The target was a universal stress protein from Thermodesulfobacteriota.

Target sequence: MNWRLEKILFPYDGSEEAAQAIKPALYLAKRDNAEVICLYVIHLPSIWAAPFDVSREDLLESLKVEAEKVLAEVAQKFQEEGIKVSKLVKEGSPANEIARTASEEDVDLIVMSSHGRHSTKSYLGSVARGVLDRTHKSVLIVKSPELPDPFEIP

Starting binder sequence: MSYKLSFYKKDNYYVLKIATDEEVFYVYSAGDSKDPDYILPEFDYDDFTYEDLADLIKKAQDKVR

Modelled complex:
């Protein structure tokens, strides 16, 4: 039986580093007529660290508004090419929620950058490493050649 | 412009590394080790296209299924 690419999970945090995975994800989705799930994970500080007199609901609403804006922008890039796109906002640890979503949605492939926000050229991003440690799904990691070889990091 | 292929096992993955002048791709294929000794020697290839990427991903997935 041939492997079929029908559903891609595309984790995205709005950074230029994460954007490196857009073009490969777009090409793969177009070629196989796969749908794309764009996922943004809100990584809140520990819930227990938030003071009770600070409105967590107002903070979370503000973060959700920003997440929806970021997802709308990247989803449009896929939609302009005729790709069926879903947008998901989750809360939690990015690596955990990416792996959990990949399982729950039964995706065929996770497509993501080796790095996200505030990445230095010396490091594989902790999210990408964490996803590889947690998921049973196949993963395509996209990386600039100027960044360290992931062999040496994982 | 050329690209290089490497195929190796890492932890519970079979990994296909595709190194081009502008990008590096790592295809981590999850699955049981039905062919644990399959190792593709690293060597240079002709110009890279994203069609090559798509074909290589499919081949890597077929090796673990």
């Amino acid at each position: 039986m041939n492997w079929r690419l029908e559903k891609i999970l595309f984790p995205y945090d709005g950074s230029e580093e994460a954007a490196q995975a857009i073009k490969p994800a777009l090409y793969l989705a177009k070629r196989d007529n796969a749908e794309v799930i764009c996922l943004y994970v809100i990584h809140l500080p520990s819930i227990w660290a938030a003071p009770f007199d600070v409105s967590r609901e107002d903070l979370l609403e503000s973060l959700k508004v920003e997440a929806e804006k970021v997802l709308a922008e990247v989803a449009q890039k896929f939609q302009e090419e005729g790709i069926k796109v879903s947008k998901l906002v989750k809360e939690g640890s990015p690596a955990n929620e990416i792996a959990r979503t990949a399982s729950e949605e039964d995706v065929d492939l996770i497509v993501m950058s080796s790095h996200g926000r505030h990445s230095t050229k010396s490091y594989l991003g902790s999210v990408a490493r964490g996803v590889l440690d947690r998921t049973h799904k196949s993963v395509l990691i996209v990386k600039s050649p100027e960044l360290p070889d992931p062999f040496e990091i994982p | 412009m050329s690209y290089k292929l490497s195929f190796y096992k890492k932890d519970n993955y079979y990994v296909l590394k595709i190194a081009t002048d502008e990008e590096v791709f790592y295809v981590y294929s999850a699955g049981d080790s039905k062919d644990p000794d399959y190792i593709l020697p690293e060597f240079d290839y002709d110009d890279f296209t994203y069609e090559d990427l798509a074909d290589l991903i499919k081949k890597a997935q077929d090796k673990v299924r």

All structures and effects on binding described here were computed, not measured.

## Step 1: Binder position 22

Glu22Asp left predicted binding essentially unchanged and was not kept. Either acid at this loop position only grazed target Pro145, so shortening the side chain had little to disturb.

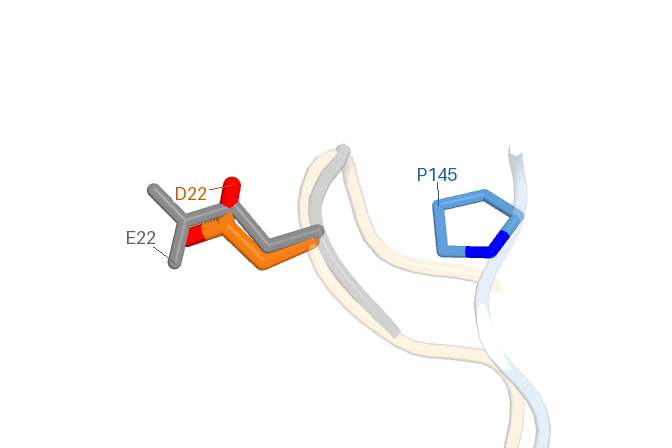
Glu22Asp beside target Pro145, with the old side chain in gray, the new one in orange and target residues in blue. In every panel, a dashed line is a polar contact in that particular model; the text counts only contacts that most of the models share.

## Step 2: Binder positions 29 and 58

With Ser29Ile and Lys58Gln, predicted binding was stronger, and this became the best design so far. Position 29, in strand 3, only brushed target Ser138 before and after. In the helix, Lys58 had rested on target Asn2 and hydrogen-bonded to the Trp3 backbone, whereas Gln58 rested on Met1 and hydrogen-bonded to Arg31. A neutral amide may suit the vicinity of an arginine better than a positive charge, but neither replacement was tested alone. Binder Lys17 also gained a salt bridge to target Glu152, and binder Tyr28 gained packing on target Phe151.

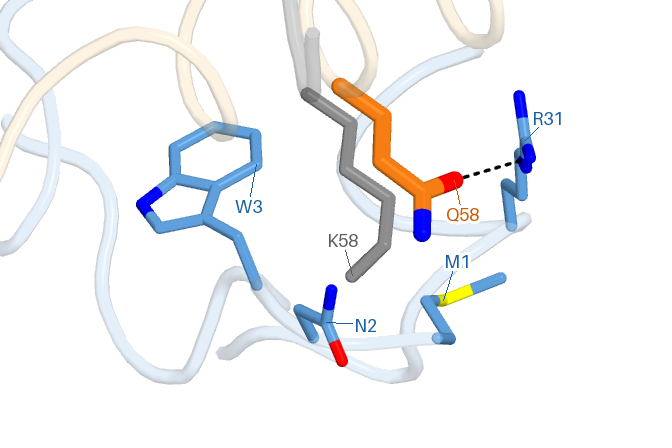
Lys58Gln with target Met1, Asn2, Trp3 and Arg31.

## Step 3: Binder position 51

Glu51Asp performed about equally in silico and was set aside. The shorter helix residue kept the hydrogen bond to target Tyr27 but stopped packing against it, and binder Ala54 lost a backbone hydrogen bond to target Arg31. Both losses appeared tolerable.

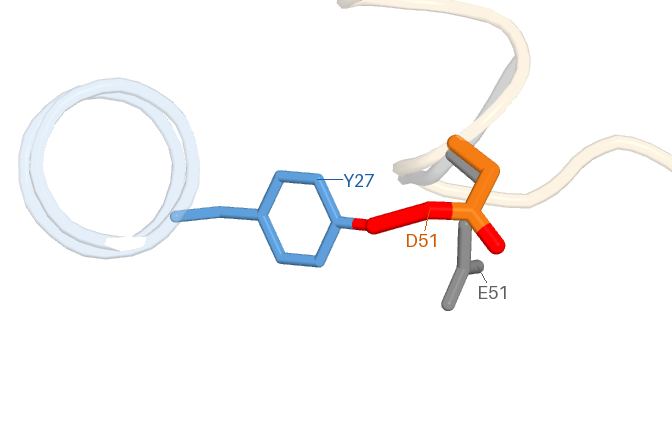
Glu51Asp with target Tyr27.

## Step 4: Binder position 57

The modelled interface deteriorated sharply with Ile57Glu, which was dropped. From the helix, Ile57 had packed against target Trp3 and Leu28, while the variant could not be placed reliably on the target. Burying a carboxylate among nonpolar side chains was probably too costly.

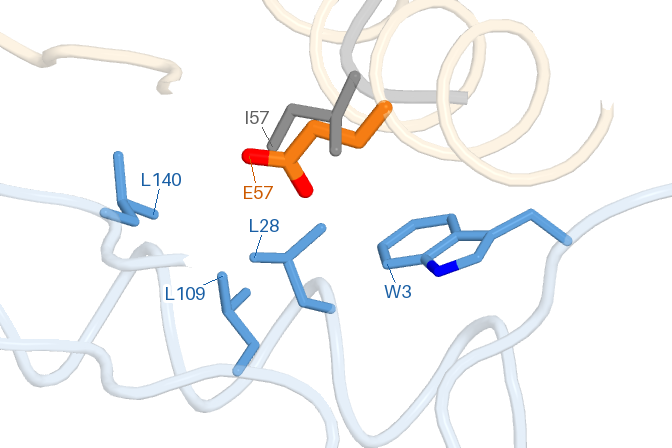
Ile57Glu laid onto the earlier design's pose, with target Trp3, Leu28, Leu109 and Leu140.

## Step 5: Binder position 13

Tyr13Lys came out level in the prediction and was not adopted. In strand 2, the tyrosine had lain against target Leu132 and hydrogen-bonded to the Thr135 backbone; the lysine merely skimmed Thr135. New packing elsewhere, including binder Tyr8 and Ile39 on target Ile153, may have offset the loss.

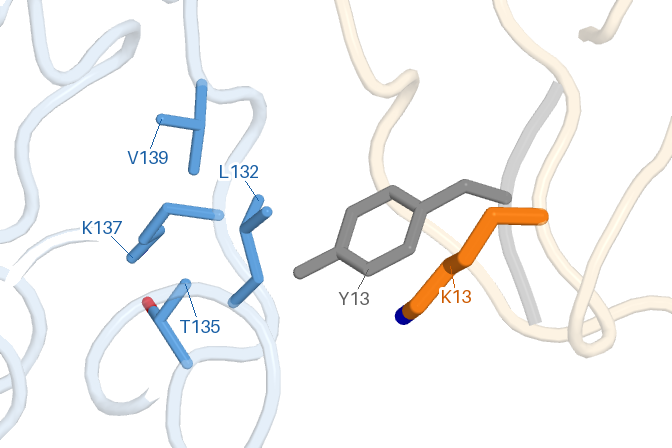
Tyr13Lys with target Leu132, Thr135, Lys137 and Val139.

## Step 6: Binder position 21

Asp21Glu made no appreciable difference to predicted binding and was not retained. The loop residue kept its charge and had only marginal contact with target Pro145 at either length.

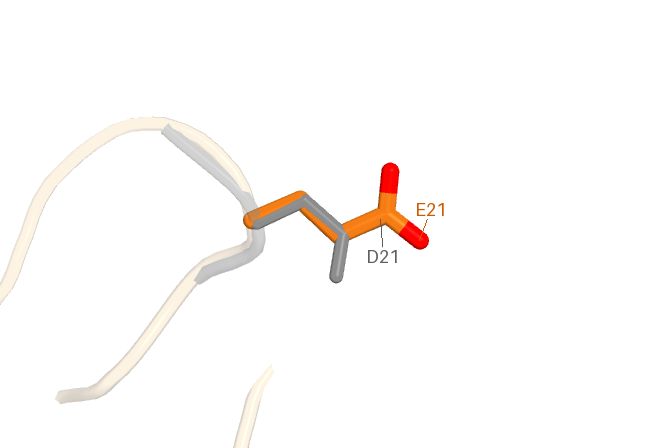
Asp21Glu, with no target residue close enough to be drawn.

## Step 7: Binder position 50

Tyr50Gln fell far behind in the prediction and was discarded. From the binder helix, the tyrosine had spanned Lys23, Pro24 and Tyr27 on a target helix, but glutamine reached only Tyr27. Binder Gln58 also lost its hydrogen bond to target Arg31. A polar amide may be a poor substitute for a ring on this largely nonpolar surface, even though binder Leu53 now packed on target Pro24.

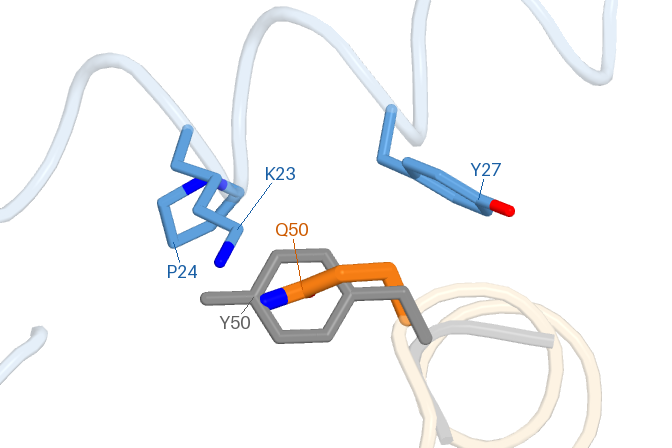
Tyr50Gln with target Lys23, Pro24 and Tyr27.

## Step 8: Binder positions 10 and 26

Predicted binding was much weaker with Lys10Met and Tyr26Trp, and neither was kept. In strand 1, Met10 exchanged the lysine's faint contact with target Phe151 for packing on Ile153. In strand 3, Tyr26 had packed on target Lys143, Asp149 and Phe151 and hydrogen-bonded to Asp149. Trp26 retained only the backbone pairing with target Ile141. A poor fit of the bulkier ring, which lacks a hydroxyl, was plausible, although the two effects were not separated.

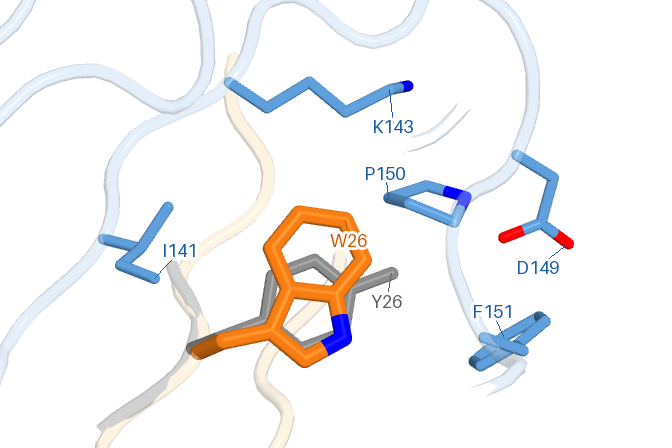
Tyr26Trp with target Ile141, Lys143, Asp149, Pro150 and Phe151.

## Step 9: Binder positions 50 and 61

Tyr50Ile with Gln61Leu underperformed by a wide margin in silico and was rejected. In the helix, Ile50 touched target Tyr27 but no longer Lys23 or Pro24, while Leu61 packed on target Trp3 as glutamine had. Binder Ile57 lost its own contact with Trp3, though binder Arg65 gained one. This pair alone could not show which replacement was responsible.

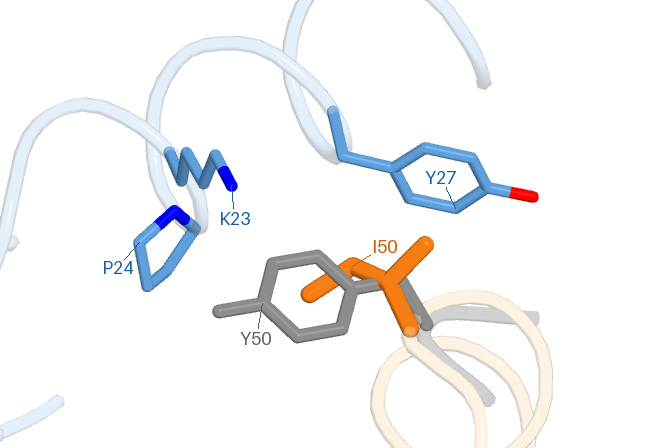
Tyr50Ile with target Lys23, Pro24 and Tyr27.

## Step 10: Binder position 30

The modelled interface improved with Ala30Pro, which was carried forward. In strand 3, alanine had packed on target Lys137 and made a backbone hydrogen bond to Ser138. Proline lost that bond but lay against His136, Lys137 and Ser138 together. Its broader contact and more rigid backbone may have outweighed this and two other losses: the salt bridge from binder Lys17 to target Glu152, and the hydrogen bond from binder Gln58 to target Arg31.

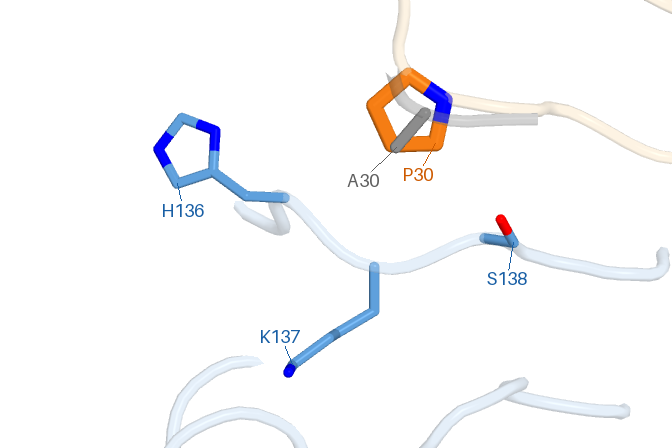
Ala30Pro with target His136, Lys137 and Ser138.

## Step 11: Binder position 50

Tyr50Leu left predicted binding about the same, and tyrosine stayed. Like glutamine and isoleucine, leucine packed only on target Tyr27, so losing Lys23 and Pro24 could not by itself explain the earlier declines. Leucine is nonpolar and sits well in helices, which may have helped, although the surrounding design had also changed.

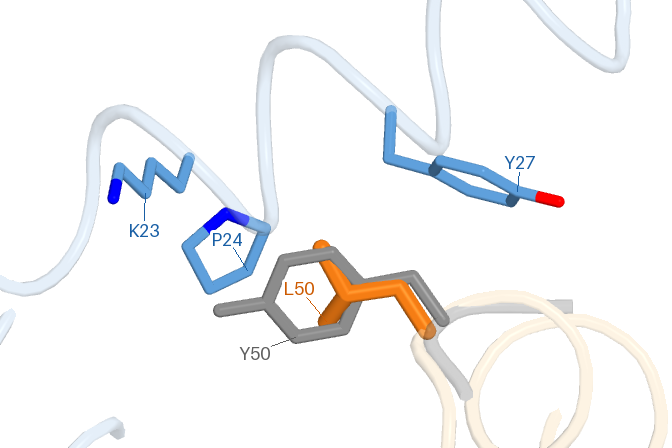
Tyr50Leu with target Lys23, Pro24 and Tyr27.

## Step 12: Binder positions 21 and 22

Together, Asp21Glu and Glu22Val were neutral in the prediction and were not adopted. Both loop positions still just skimmed target Pro145, and position 22 lost a faint contact with Ser144. Even removing a charge seemed to matter little at this edge.

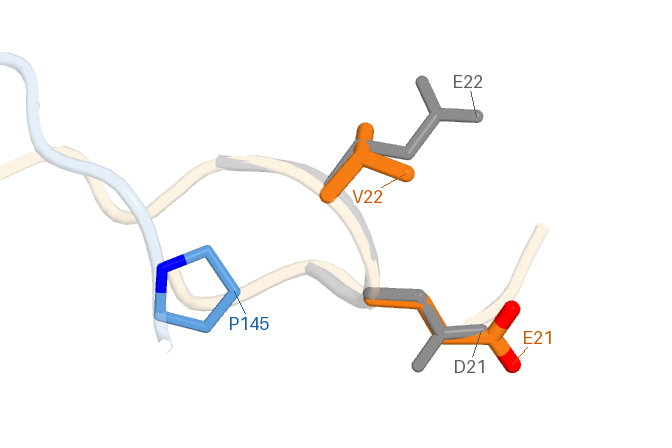
Glu22Val and Asp21Glu near target Pro145.

## Step 13: Binder positions 17 and 55

Lys17Arg with Asp55Glu came out ahead in the prediction and became the best design so far. In strand 2, arginine preserved the salt bridge to target Asp149. In the helix, Glu55 gave up the aspartate's salt bridge to target Arg31 and hardly reached that residue. Meanwhile, binder Glu51 gained packing on Arg31, and binder Val27 on target Leu140. These indirect gains, or arginine's ability to engage both oxygens of a carboxylate, may have contributed, but neither replacement could be credited separately.

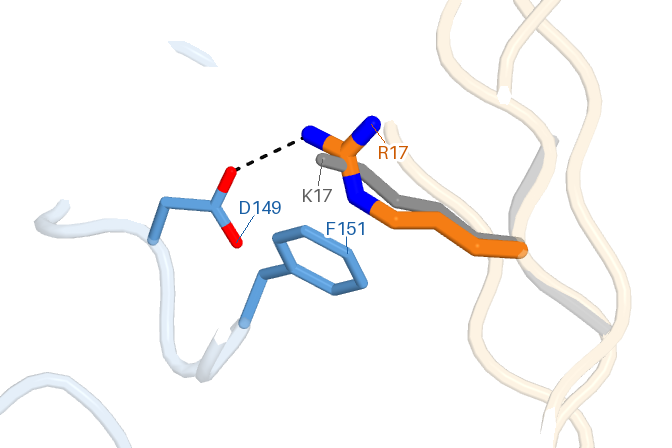
Lys17Arg with target Asp149 and Phe151.

## Step 14: Binder positions 25 and 57

Phe25Ala and Ile57Val were expected to hurt binding severely and were discarded. Phe25, in strand 3, had packed on target Pro24, Leu140 and Val142, and Ile57 on target Trp3 and Leu28. With both shortened, no dependable binding arrangement emerged. The nonpolar center of the interface was probably underfilled, though each replacement's share was unknown.

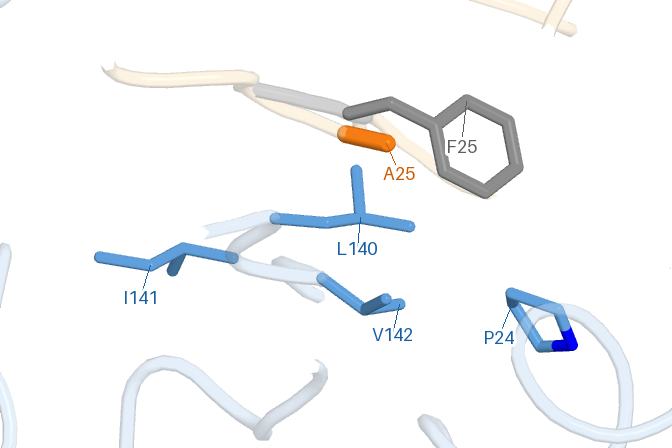
Phe25Ala with target Pro24, Leu140, Ile141 and Val142.

## Step 15: Binder positions 26 and 27

Tyr26Glu with Val27Phe roughly matched the best design so far in silico and was not kept. Glu26 maintained the strand pairing with target Ile141, formed a salt bridge to Lys143 and hydrogen-bonded to Tyr123. However, it lost tyrosine's contacts with target Asp149 and Pro150 and placed a like charge near Asp149. Valine had touched only target Leu140, whereas Phe27 also reached Trp3, Leu109 and Ser138. Gains and losses may have cancelled.

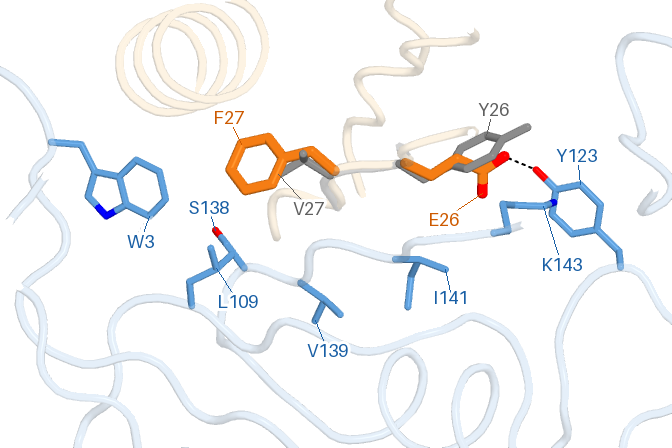
Tyr26Glu and Val27Phe with target Trp3, Leu109, Tyr123, Ser138, Val139, Ile141 and Lys143.

## Step 16: Binder positions 26 and 47

With Tyr26Glu and Asp47Ile, the modelled interface deteriorated greatly, and the pair was dropped. Glu26 again bonded to target Tyr123, Ile141 and Lys143, but tyrosine's packing was gone, as was the salt bridge from binder Arg17 to target Asp149. Loop position 47 had no persistent target contact in either form. Phe27 may therefore have compensated for Glu26 in step 15, although an indirect cost of Ile47 could not be excluded.

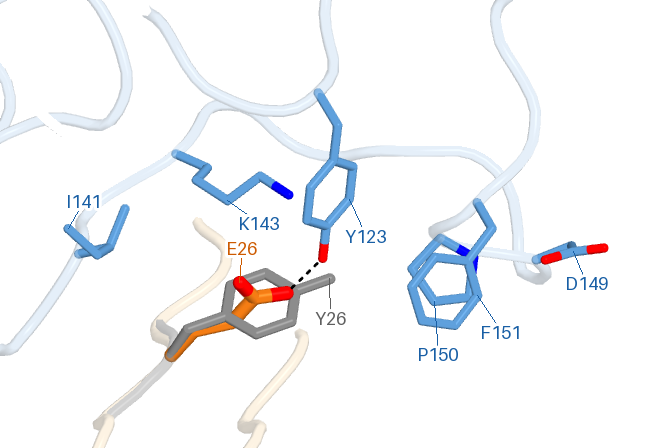
Tyr26Glu with target Tyr123, Ile141, Lys143, Asp149, Pro150 and Phe151.

## Step 17: Binder position 50

On its own, Tyr50Ile made predicted binding much weaker and was rejected. Isoleucine again reached only target Tyr27. In addition, binder Glu51 lost its hydrogen bond to target Tyr27 and its packing on Arg31, and binder Val27 left target Leu140. Since leucine had been tolerated, isoleucine's branching next to the backbone may have unsettled the helix.

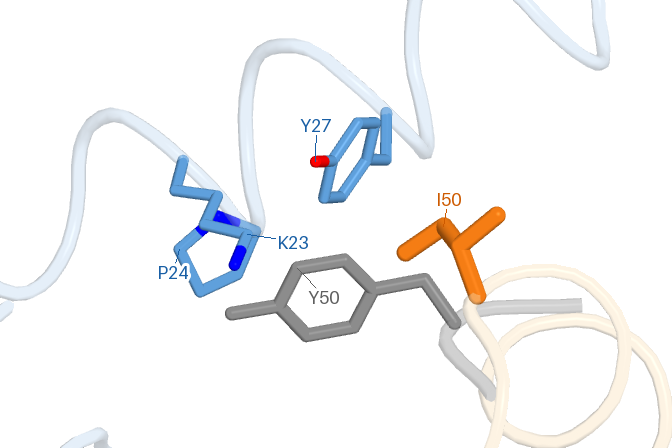
Tyr50Ile with target Lys23, Pro24 and Tyr27.

## Final design and target preferences

The best design overall came from step 13 and carried Lys17Arg, Ser29Ile, Ala30Pro, Asp55Glu and Lys58Gln. It far outperformed the starting binder in silico, and its interface was modelled with confidence.

Final binder sequence: MSYKLSFYKKDNYYVLRIATDEEVFYVYIPGDSKDPDYILPEFDYDDFTYEDLAELIQKAQDKVR

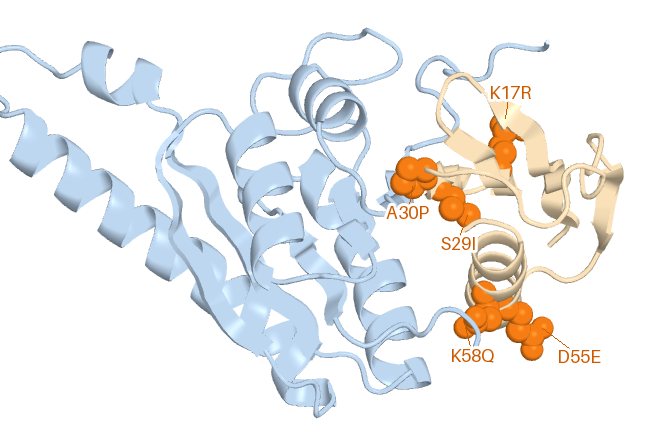
The whole final complex, with the target in pale blue, the binder in pale orange and side chains that differ from the start as orange spheres.

The predictions favored a binder that extended the target's sheet, with Val24, Tyr26 and Tyr28 pairing through their backbones with target Lys143, Ile141 and Val139. Beside this pairing, they favored substantial nonpolar side chains: binder Phe25 against target Pro24, Leu140 and Val142, and binder Ile57 against target Trp3 and Leu28. Binder position 50 suited tyrosine or leucine against target Tyr27, and position 30 suited proline against target residues 136 to 138. Target Asp149 was well served by binder Tyr26 and a positive residue at position 17, while binder loop positions 21 and 22 tolerated the changes tried.

The predictions argued against an acid at binder position 57, shrinking positions 25 and 57 together, and glutamine or isoleucine at position 50. Less certainly, because other replacements accompanied them, they also disfavored tryptophan at position 26, or glutamate there without added packing nearby.